Fitting an antibody to a basic patch on a BIG2 domain

Lysine and arginine pose a double problem for a binder: each ends in a positive charge that is costly to take out of water, yet carries it on a hydrocarbon stalk. The site on this target, a BIG2 domain-containing protein from Actinomycetes, set such residues in loops beside largely polar strands. Every structure and effect described here was predicted, and none came from a measurement.

Target sequence: MRSDTESASTITVTGPKDPIAKGDHVTLTATGDQIGGDNTAPFTIPVADPASHVWTSSDPKVASVDRSTGALTAHRPGTVTVSVTSGGVTGSAQVVVQ

Starting antibody Fv: VH: EVQLVQSGAEVKKPGASVKVSCKASGYTFTVGLMYWVRQAPGQGLEWIGEIAPPDGFANFNEKFKSRATLTVDTSTSTAYLELSSLRSEDTAVYYCARDYRDIYWGQGTLVTVSS VL: DIQMTQSPSSLSASVGDRVTITCKASQNVFNLVAWFQQKPGKAPKGLIRSTTTLLSGVPSRFSGSGSGTDFTLTISSLQPEDFATYYCQQEMDDPDTFGQGTKVEIK

A model of the two together, with the target as the first chain:
């Protein structure tokens, strides 16, 4: 399985499944799904080039995220969408702060 | 043992800037928030802002937003507050505090602004 | 900004008394209220977070209650070391705001 840079068809972001609290620190992960080879279903690969990632939060006052690493810090109650764009493809997940 | 040790007292003239340091030990610096509060003589507590050490994102009380800067240096586990364009009403004890599960406060830094 | 209004502003009490301090928020802060103790010339000391959660090393005579907009700090049997000023703080929304303080003095 290659861990080098690949052009993913979709990006899946994995974050905390339960609400997190003020001051919590979690690192979100991104996996690319390759579609196109002989695969009848996508398979997961690591997104290999962190320098090409751009992590963003829809509201950094609720939860901020390191643009390179996906390290998220919870600030205030609310719900945010945390997104990563790599190679022109964007994936996202919701994070709830309570 | 969690400790927040702040820099020493400062005397400044109006219009100057001050930079207060807060060195953390006894916990993982990148976990939790660091916030800053001041207390003018004989007065209550006033929140200045907070910073997330992993990404450096800071939120500010609007009152201070144009004059305050919060930064961290994770290599030294130190947080900084810089306040510019000082006025006499900025005379206060400035505290850092760490907010994660427990809440710990630094010992305070007296900043005196006088002509 | 969310205003936190404490009452009373001061009180006199004797060792052994039950002391109750209230804090009212100008809008819903859920349970996101902390309580602090401060003695003259000292940094504040955390007592309670999230309305009811006692912080490490805080004696069990301290307790907190409330929700929404009305919050209470109770000291069940006042001790000599409890004469201080007490503050509530909301952490729901920026800026964090503190009550104006309640000074507890020896009767």
């Amino acid at each position: 399985m290659r861990s080098d840079t690949e052009s993913a068809s979709t990006i899946t972001v994995t974050g905390p499944k339960d609400p997190i609290a003020k001051g919590d620190h979690v690192t979100l992960t991104a996996t690319g799904d390759q579609i196109g080879g002989d695969n009848t279903a996508p398979f997961t690969i690591p997104v290999a080039d962190p320098a090409s990632h751009v992590w963003t939060s829809s509201d950094p006052k609720v939860a901020s995220v390191d643009r390179s690493t996906g390290a998220l810090t919870a600030h205030r109650p609310g719900t945010v969408t945390v997104s990563v764009t790599s190679g022109g493809v964007t994936g996202s997940a919701q994070v709830v702060v309570q | 043992e969690v400790q927040l040790v702040q820099s020493g007292a400062e005397v400044k003239k109006p219009g100057a800037s001050v930079k207060v340091s807060c060195k953390a030990s006894g916990y993982t610096f990148t976990v939790g928030l660091m916030y800053w509060v001041r207390q003018a003589p004989g007065q209550g507590l006033e929140w200045i802002g907070e910073i997330a050490p992993p990404d450096g994102f800071a939120n500010f009380n609007e009152k201070f937003k144009s004059r305050a800067t919060l930064t961290v240096d994770t290599s030294t586990s130190t947080a900084y507050l810089e306040l510019s364009s000082l006025r006499s009403e900025d005379t206060a004890v400035y505290y850092c505090a760490r907010d994660y599960r427990d809440i710990y406060w630094g010992q305070g830094t007296l900043v005196t602004v006088s002509s | 900004d969310i205003q936190m209004t404490q009452s009373p502003s001061s009180l006199s009490a004797s060792v052994g008394d039950r002391v109750t301090i209230t804090c009212k928020a100008s809008q819903n802060v859920f349970n996101l209220v902390a309580w602090f103790q401060q003695k003259p010339g000292k940094a504040p000391k955390g007592l309670i977070r999230s309305t009811t959660t006692l912080l490490s090393g805080v004696p069990s005579r301290f307790s907190g209650s409330g929700s929404g907009t009305d919050f209470t700090l109770t000291i069940s049997s006042l001790q000599p070391e409890d004469f201080a000023t007490y503050y509530c703080q909301q952490e729901m929304d920026d800026p964090d705001t503190f009550g104006q303080g309640t000074k507890v003095e020896i009767k």

Numbering is sequential along each chain. Binder residues are marked VH or VL, and unmarked residues belong to the target. Each mutant was built on the best design so far, called the reference, and compared with it.

The first mutant combined N to E at VH position 59 with Y to N at VH position 100. The original side chains lay against K61 and G23, respectively. It was predicted to bind worse, and no reliable pose emerged to show why. An acid introduced near a lysine was evidently no guarantee of a gain.

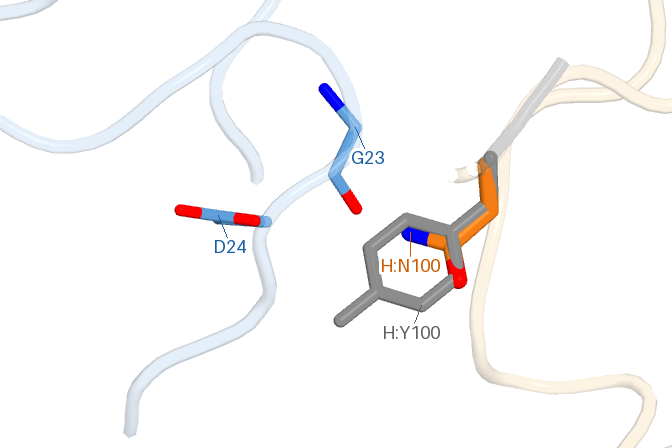
Y to N at VH position 100, overlaid on the earlier pose, with the old side chain gray, the new one orange and target G23 and D24 blue. Each close-up shows one of several predicted models, with close polar atoms joined by dashes; some don't hold up in repeat predictions, and the text doesn't count them.

Next came D to L at VH position 99 and M to Q at VL position 92. The aspartate had grazed K22 and G23, while the methionine rested on P77. This mutant scored far above the starting design and became the reference. VH L99 packed against K22 and G23, and VH Y35 gained a hydrogen bond to K22, although VL Q92 only brushed P77 and VH E50 lost its salt bridges to K22 and R76. Nonpolar packing around the lysine may have helped, but the pair did not separate the two effects.

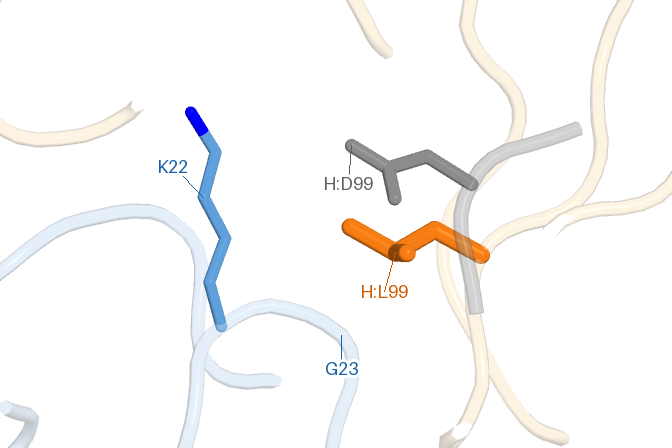
D to L at VH position 99, beside target K22 and G23.

G to Q at VH position 32 added a side chain where glycine lightly touched G23, H25 and T73. The substitution was predicted to weaken binding greatly. Glutamine found no lasting partner, suggesting that this part of CDR-H1 needed either glycine's small size or its backbone freedom.

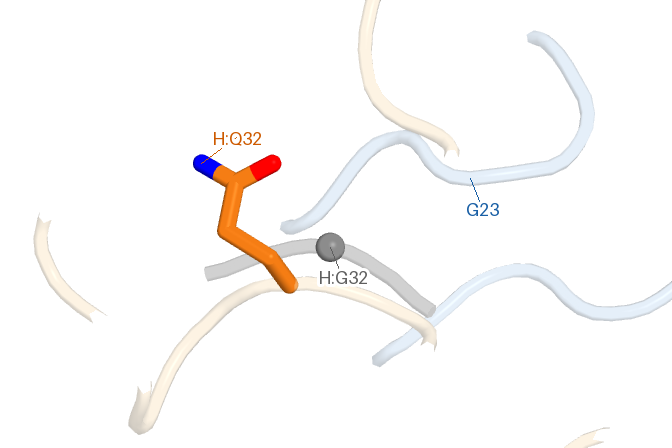
G to Q at VH position 32, beside target G23.

G to A at VH position 32 was paired with Y to L at VH position 100, whose ring now lay on D24. By the model, this mutant was far less likely to bind. Alanine skimmed G23, leucine skimmed K22 and G23, and VH E50 lost a hydrogen bond to H75. Even a methyl group may have been unwelcome in place of the glycine, though the leucine could also have contributed.

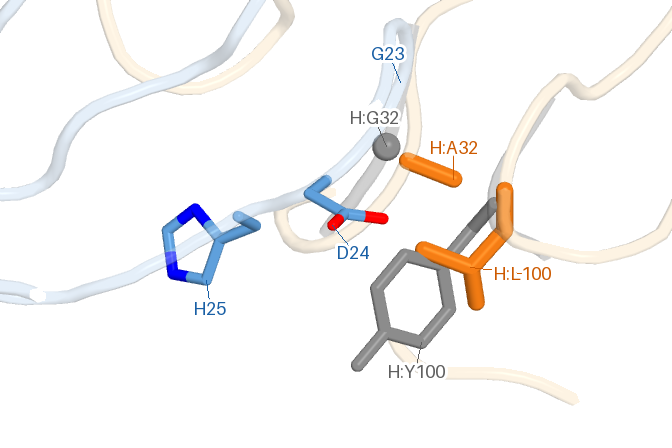
G to A at VH position 32 and Y to L at VH position 100, with target G23, D24 and H25.

L to A at VH position 99 shortened the side chain covering K22 and G23. The mutant scored far below the reference. Alanine kept no steady contact, and the losses spread to the salt bridge between VH R101 and D24 and the packing of VH L33 on T73. This single change showed that the leucine mattered, probably because its reach helped seat the surrounding loops.

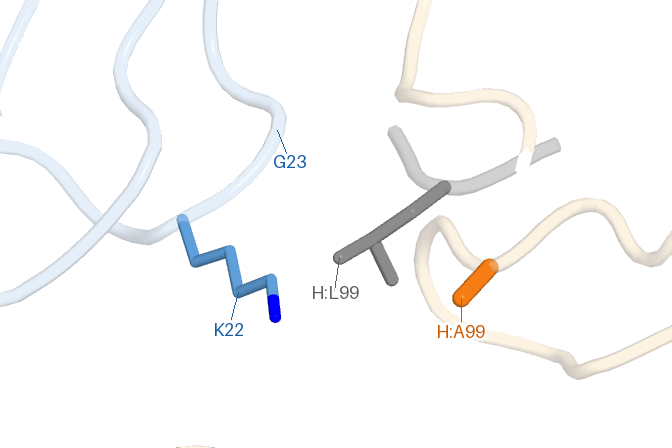
L to A at VH position 99, beside target K22 and G23.

Another mutant joined G to P at VH position 32, next to G23, with R to S at VL position 49, where a framework arginine hydrogen-bonded to the backbone of K22. It was predicted to bind much worse and could not be placed with confidence. Proline restricts the backbone and serine lacks arginine's reach, so either could have been responsible.

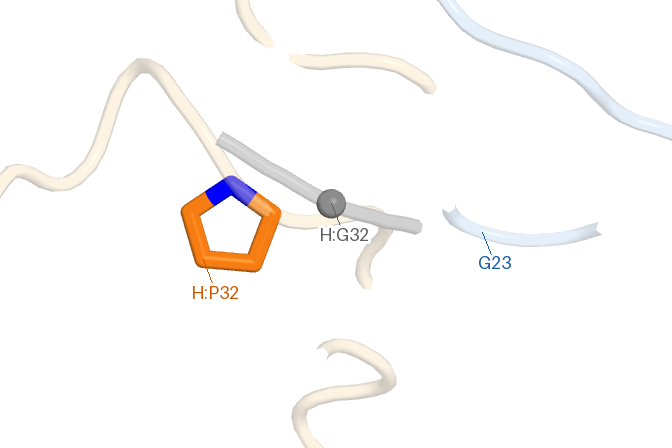
G to P at VH position 32, beside target G23.

Y to R at VH position 35 came with D to Y at VH position 55. The tyrosine had hydrogen-bonded to K22, and the aspartate had lain along S64, V65 and D66, hydrogen-bonding to S64 and the V65 backbone. Predicted binding weakened sharply, leaving no trustworthy pose. A positive charge near K22 and a bulky ring against the strand were both plausible causes.

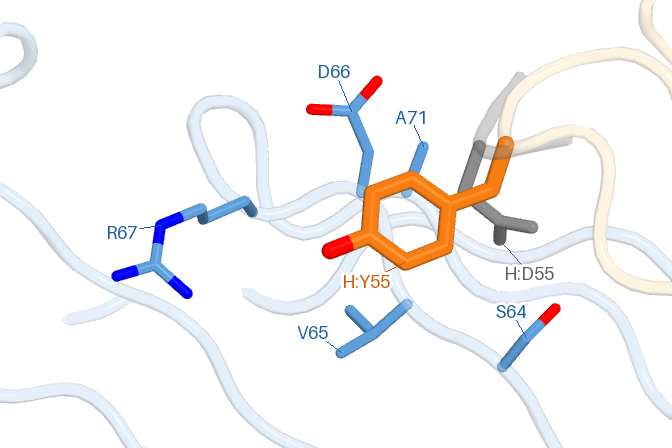
D to Y at VH position 55, near target S64, V65 and D66.

P to S at VH position 54 was combined with Y to T at VH position 100. Proline had made glancing contact with H25, D66, A71 and T73, and tyrosine had leaned on D24. The mutant was predicted to bind better and became the reference. Serine hydrogen-bonded to T73, threonine just reached K22 and G23, and VH E50 regained its salt bridge to K22. A small hydroxyl side chain seemed well matched to T73, although neither substitution was tested alone.

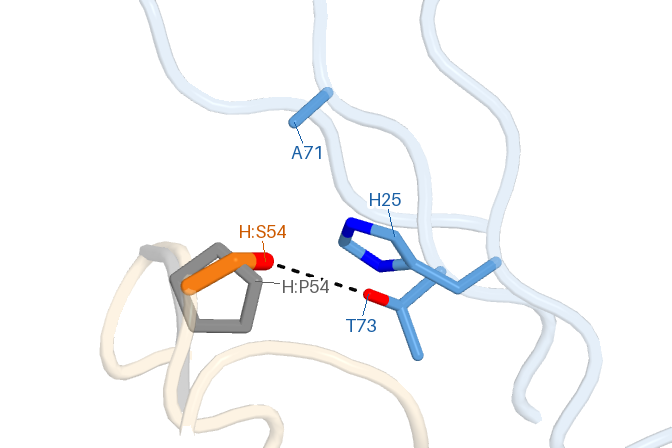
P to S at VH position 54, with target H25, A71 and T73.

G to S at VH position 32 and R to Q at VL position 49 replaced the glycine near G23, H25 and T73 and the arginine that held the K22 backbone. Together they scored below the reference. Serine only grazed G23 and glutamine made no stable contact, while VH E50 traded K22 and H75 for a salt bridge to R76. The result fitted a preference for glycine, but the lost backbone bond was also a possible cause.

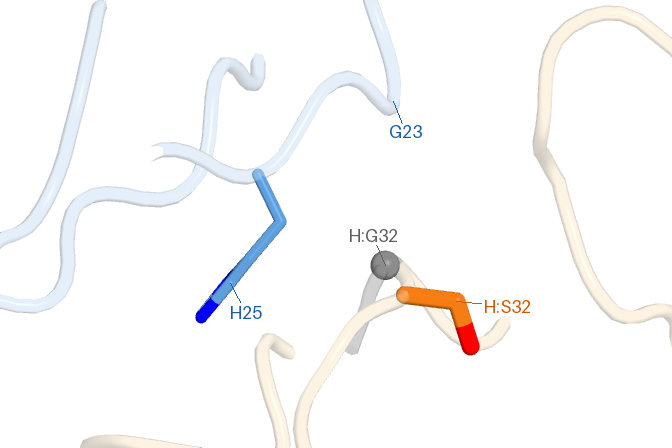
G to S at VH position 32, near target G23 and H25.

D to I at VL position 96 removed an acid that formed a salt bridge with K22. Predicted binding was essentially unchanged, and the reference kept its aspartate. Isoleucine packed against the same lysine, which lost its hydrogen bond to VH Y35. Nonpolar contact apparently made up for the missing polar interactions.

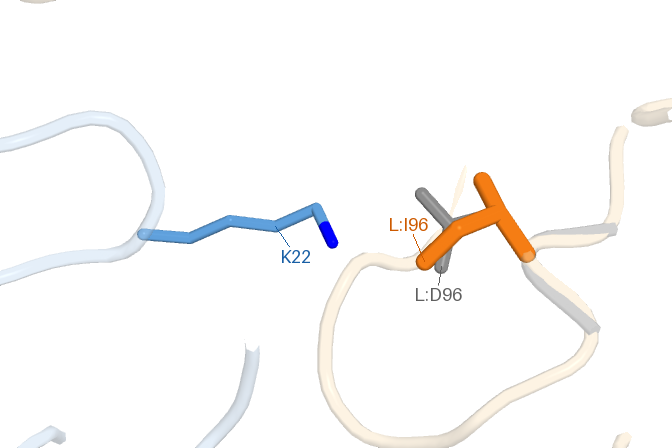
D to I at VL position 96, beside target K22.

D to Y at VH position 55 was then paired with D to W at VL position 94. The first aspartate had held the strand from S64 to D66, and the second had formed a salt bridge with R76. By the model, binding became much less likely, and the pose was uncertain. Suspicion fell on VH Y55, shared with an earlier mutant that fared similarly, but the tryptophan's part remained unknown.

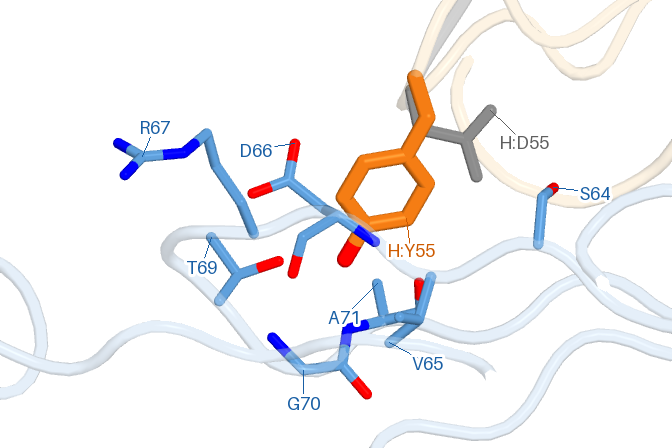
D to Y at VH position 55, overlaid on the earlier pose near target S64, V65 and D66.

D to W at VH position 55 changed only the aspartate lying along S64, V65 and D66. This mutant scored far below the reference. Tryptophan still touched that strand and hydrogen-bonded to S64, but the bond to the V65 backbone disappeared, as did that between VH S54 and T73. The large ring probably disturbed a polar fit that the compact carboxylate allowed.

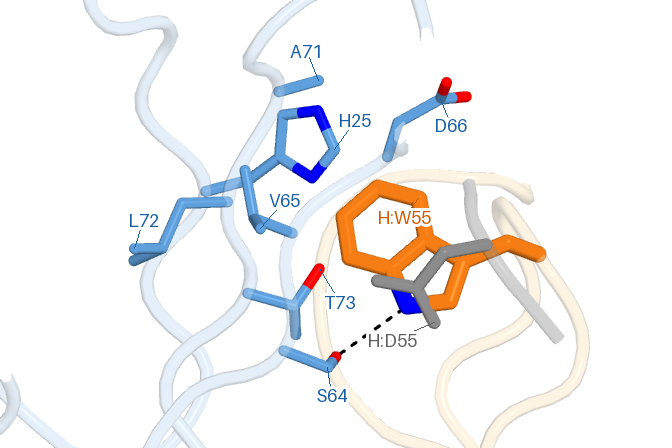
D to W at VH position 55, with target S64, V65, D66 and T73.

V to L at VH position 31 accompanied F to Q at VH position 57. Valine had rested on H25, and phenylalanine on P60, K61 and S64. The pair was predicted to weaken binding severely. With no dependable pose, the loss of an aromatic face against P60 and K61 could only be a guess at the cause.

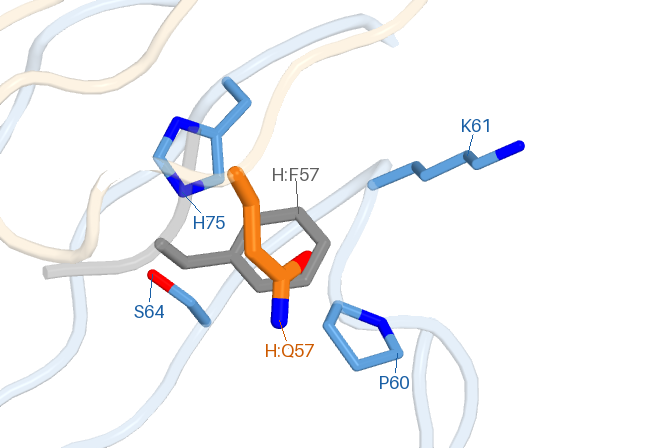
F to Q at VH position 57, with target P60, K61, S64 and H75.

Y to F at VH position 35 removed the hydroxyl that bonded to K22, while F to I at VH position 57 replaced the ring over P60, K61 and S64. The mutant was predicted to bind worse. VH F35 no longer held the target, and VH I57 touched P60, S64 and H75 but left K61. Each substitution gave up a lysine contact, and either loss may have mattered.

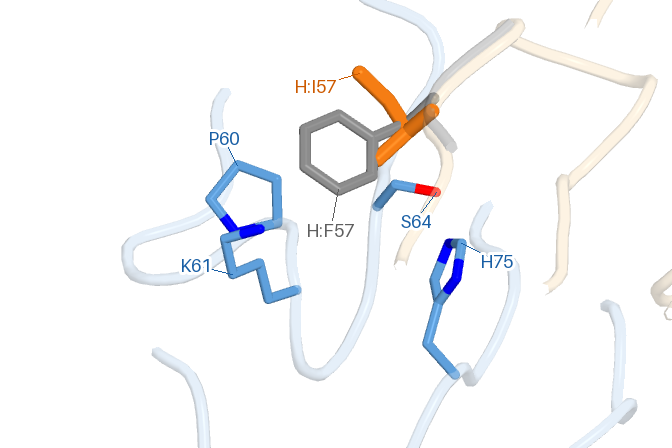
F to I at VH position 57, with target P60, K61, S64 and H75.

D to F at VL position 94 replaced the acid that lay against R76 and paired with its charge. It was predicted to strengthen binding, and this mutant became the reference. The ring packed against H75 and R76, and neighbouring VL D93 took over the salt bridge, although VH N59 lost contact with K61. The likely advantage was added packing while the arginine still had a countercharge.

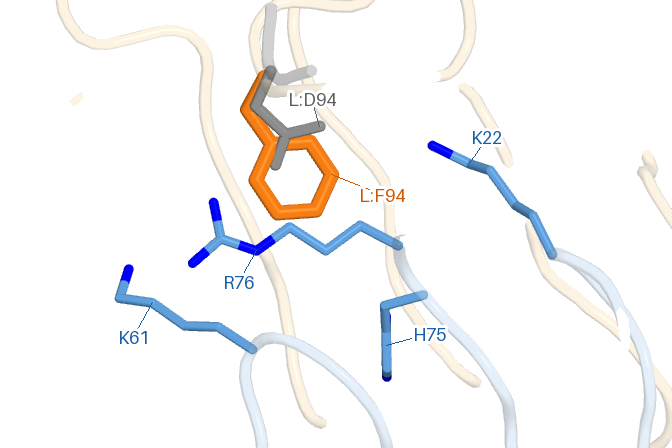
D to F at VL position 94, with target K22, K61, H75 and R76.

S to H at VH position 54 enlarged the residue that hydrogen-bonded to T73. The mutant scored below the reference. Histidine kept that bond, added one to the A71 backbone and nestled against H25, A71, L72 and T73. However, VH D55 lost its packing on S64 and V65 and its bond to the V65 backbone, which probably cost more than the new contacts repaid.

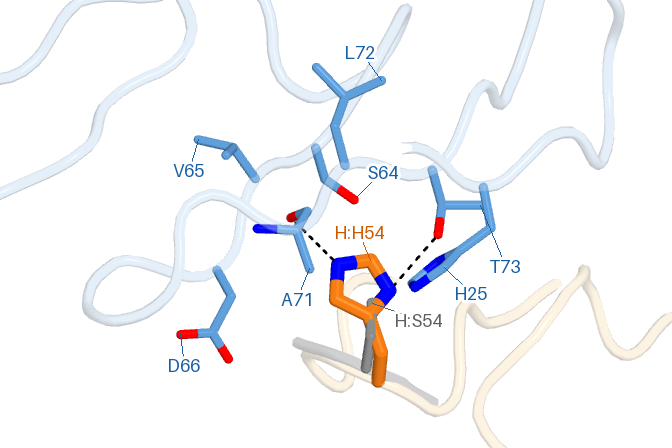
S to H at VH position 54, with target H25, S64, V65, A71 and T73.

F to Y at VL position 94 was made together with D to G at VL position 96. The phenylalanine had covered H75 and R76, and the aspartate had paired with K22. The model rated this mutant less likely to bind. Tyrosine stayed on R76 and hydrogen-bonded to the backbones of K61 and H75, but glycine made no steady contact and VH Y35 lost its bond to K22. Unlike the earlier isoleucine, glycine offered no packing in return, a plausible explanation that did not exclude a cost from the tyrosine.

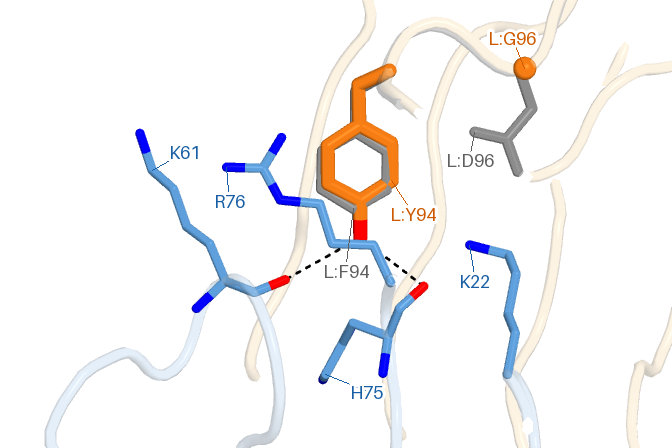
F to Y at VL position 94 and D to G at VL position 96, with target K22, K61, H75 and R76.

The best design overall carried P to S at position 54, D to L at position 99 and Y to T at position 100 in VH, with M to Q at position 92 and D to F at position 94 in VL. It was predicted to bind far better than the starting design, and its interface was modelled with confidence.

Final sequences: VH: EVQLVQSGAEVKKPGASVKVSCKASGYTFTVGLMYWVRQAPGQGLEWIGEIAPSDGFANFNEKFKSRATLTVDTSTSTAYLELSSLRSEDTAVYYCARLTRDIYWGQGTLVTVSS VL: DIQMTQSPSSLSASVGDRVTITCKASQNVFNLVAWFQQKPGKAPKGLIRSTTTLLSGVPSRFSGSGSGTDFTLTISSLQPEDFATYYCQQEQDFPDTFGQGTKVEIK

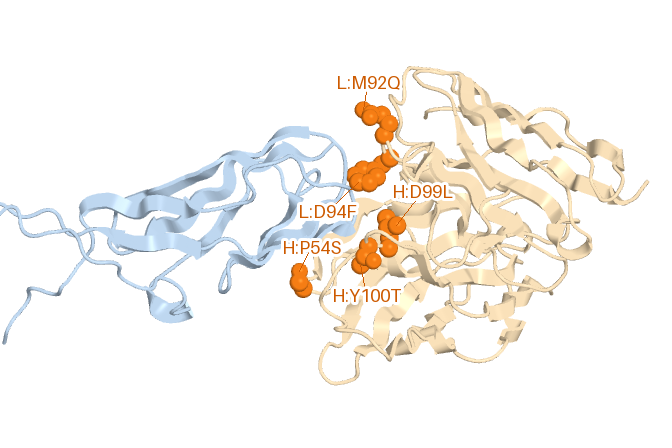
The final complex, with the target pale blue, the binder pale orange and side chains that differ from the start as orange spheres.

The predictions favored a binder that met the target's basic residues with both packing and polar partners. Around K22, that meant leucine at VH 99, a tyrosine hydroxyl at VH 35, an acid at VH 50, VL R49 reaching the backbone, and either aspartate or isoleucine at VL 96. At H75 and R76, it meant phenylalanine at VL 94 beside the acid at VL 93, while VH F57 covered P60 and K61. Along the strands, the model preferred compact residues: VH S54 at T73, VH D55 at S64 and V65, and VH G32 near G23. It disfavored adding a side chain at VH 32, trimming VH L99 to alanine, or placing aromatic rings at VH 54 or 55, where new contacts came at the expense of existing hydrogen bonds.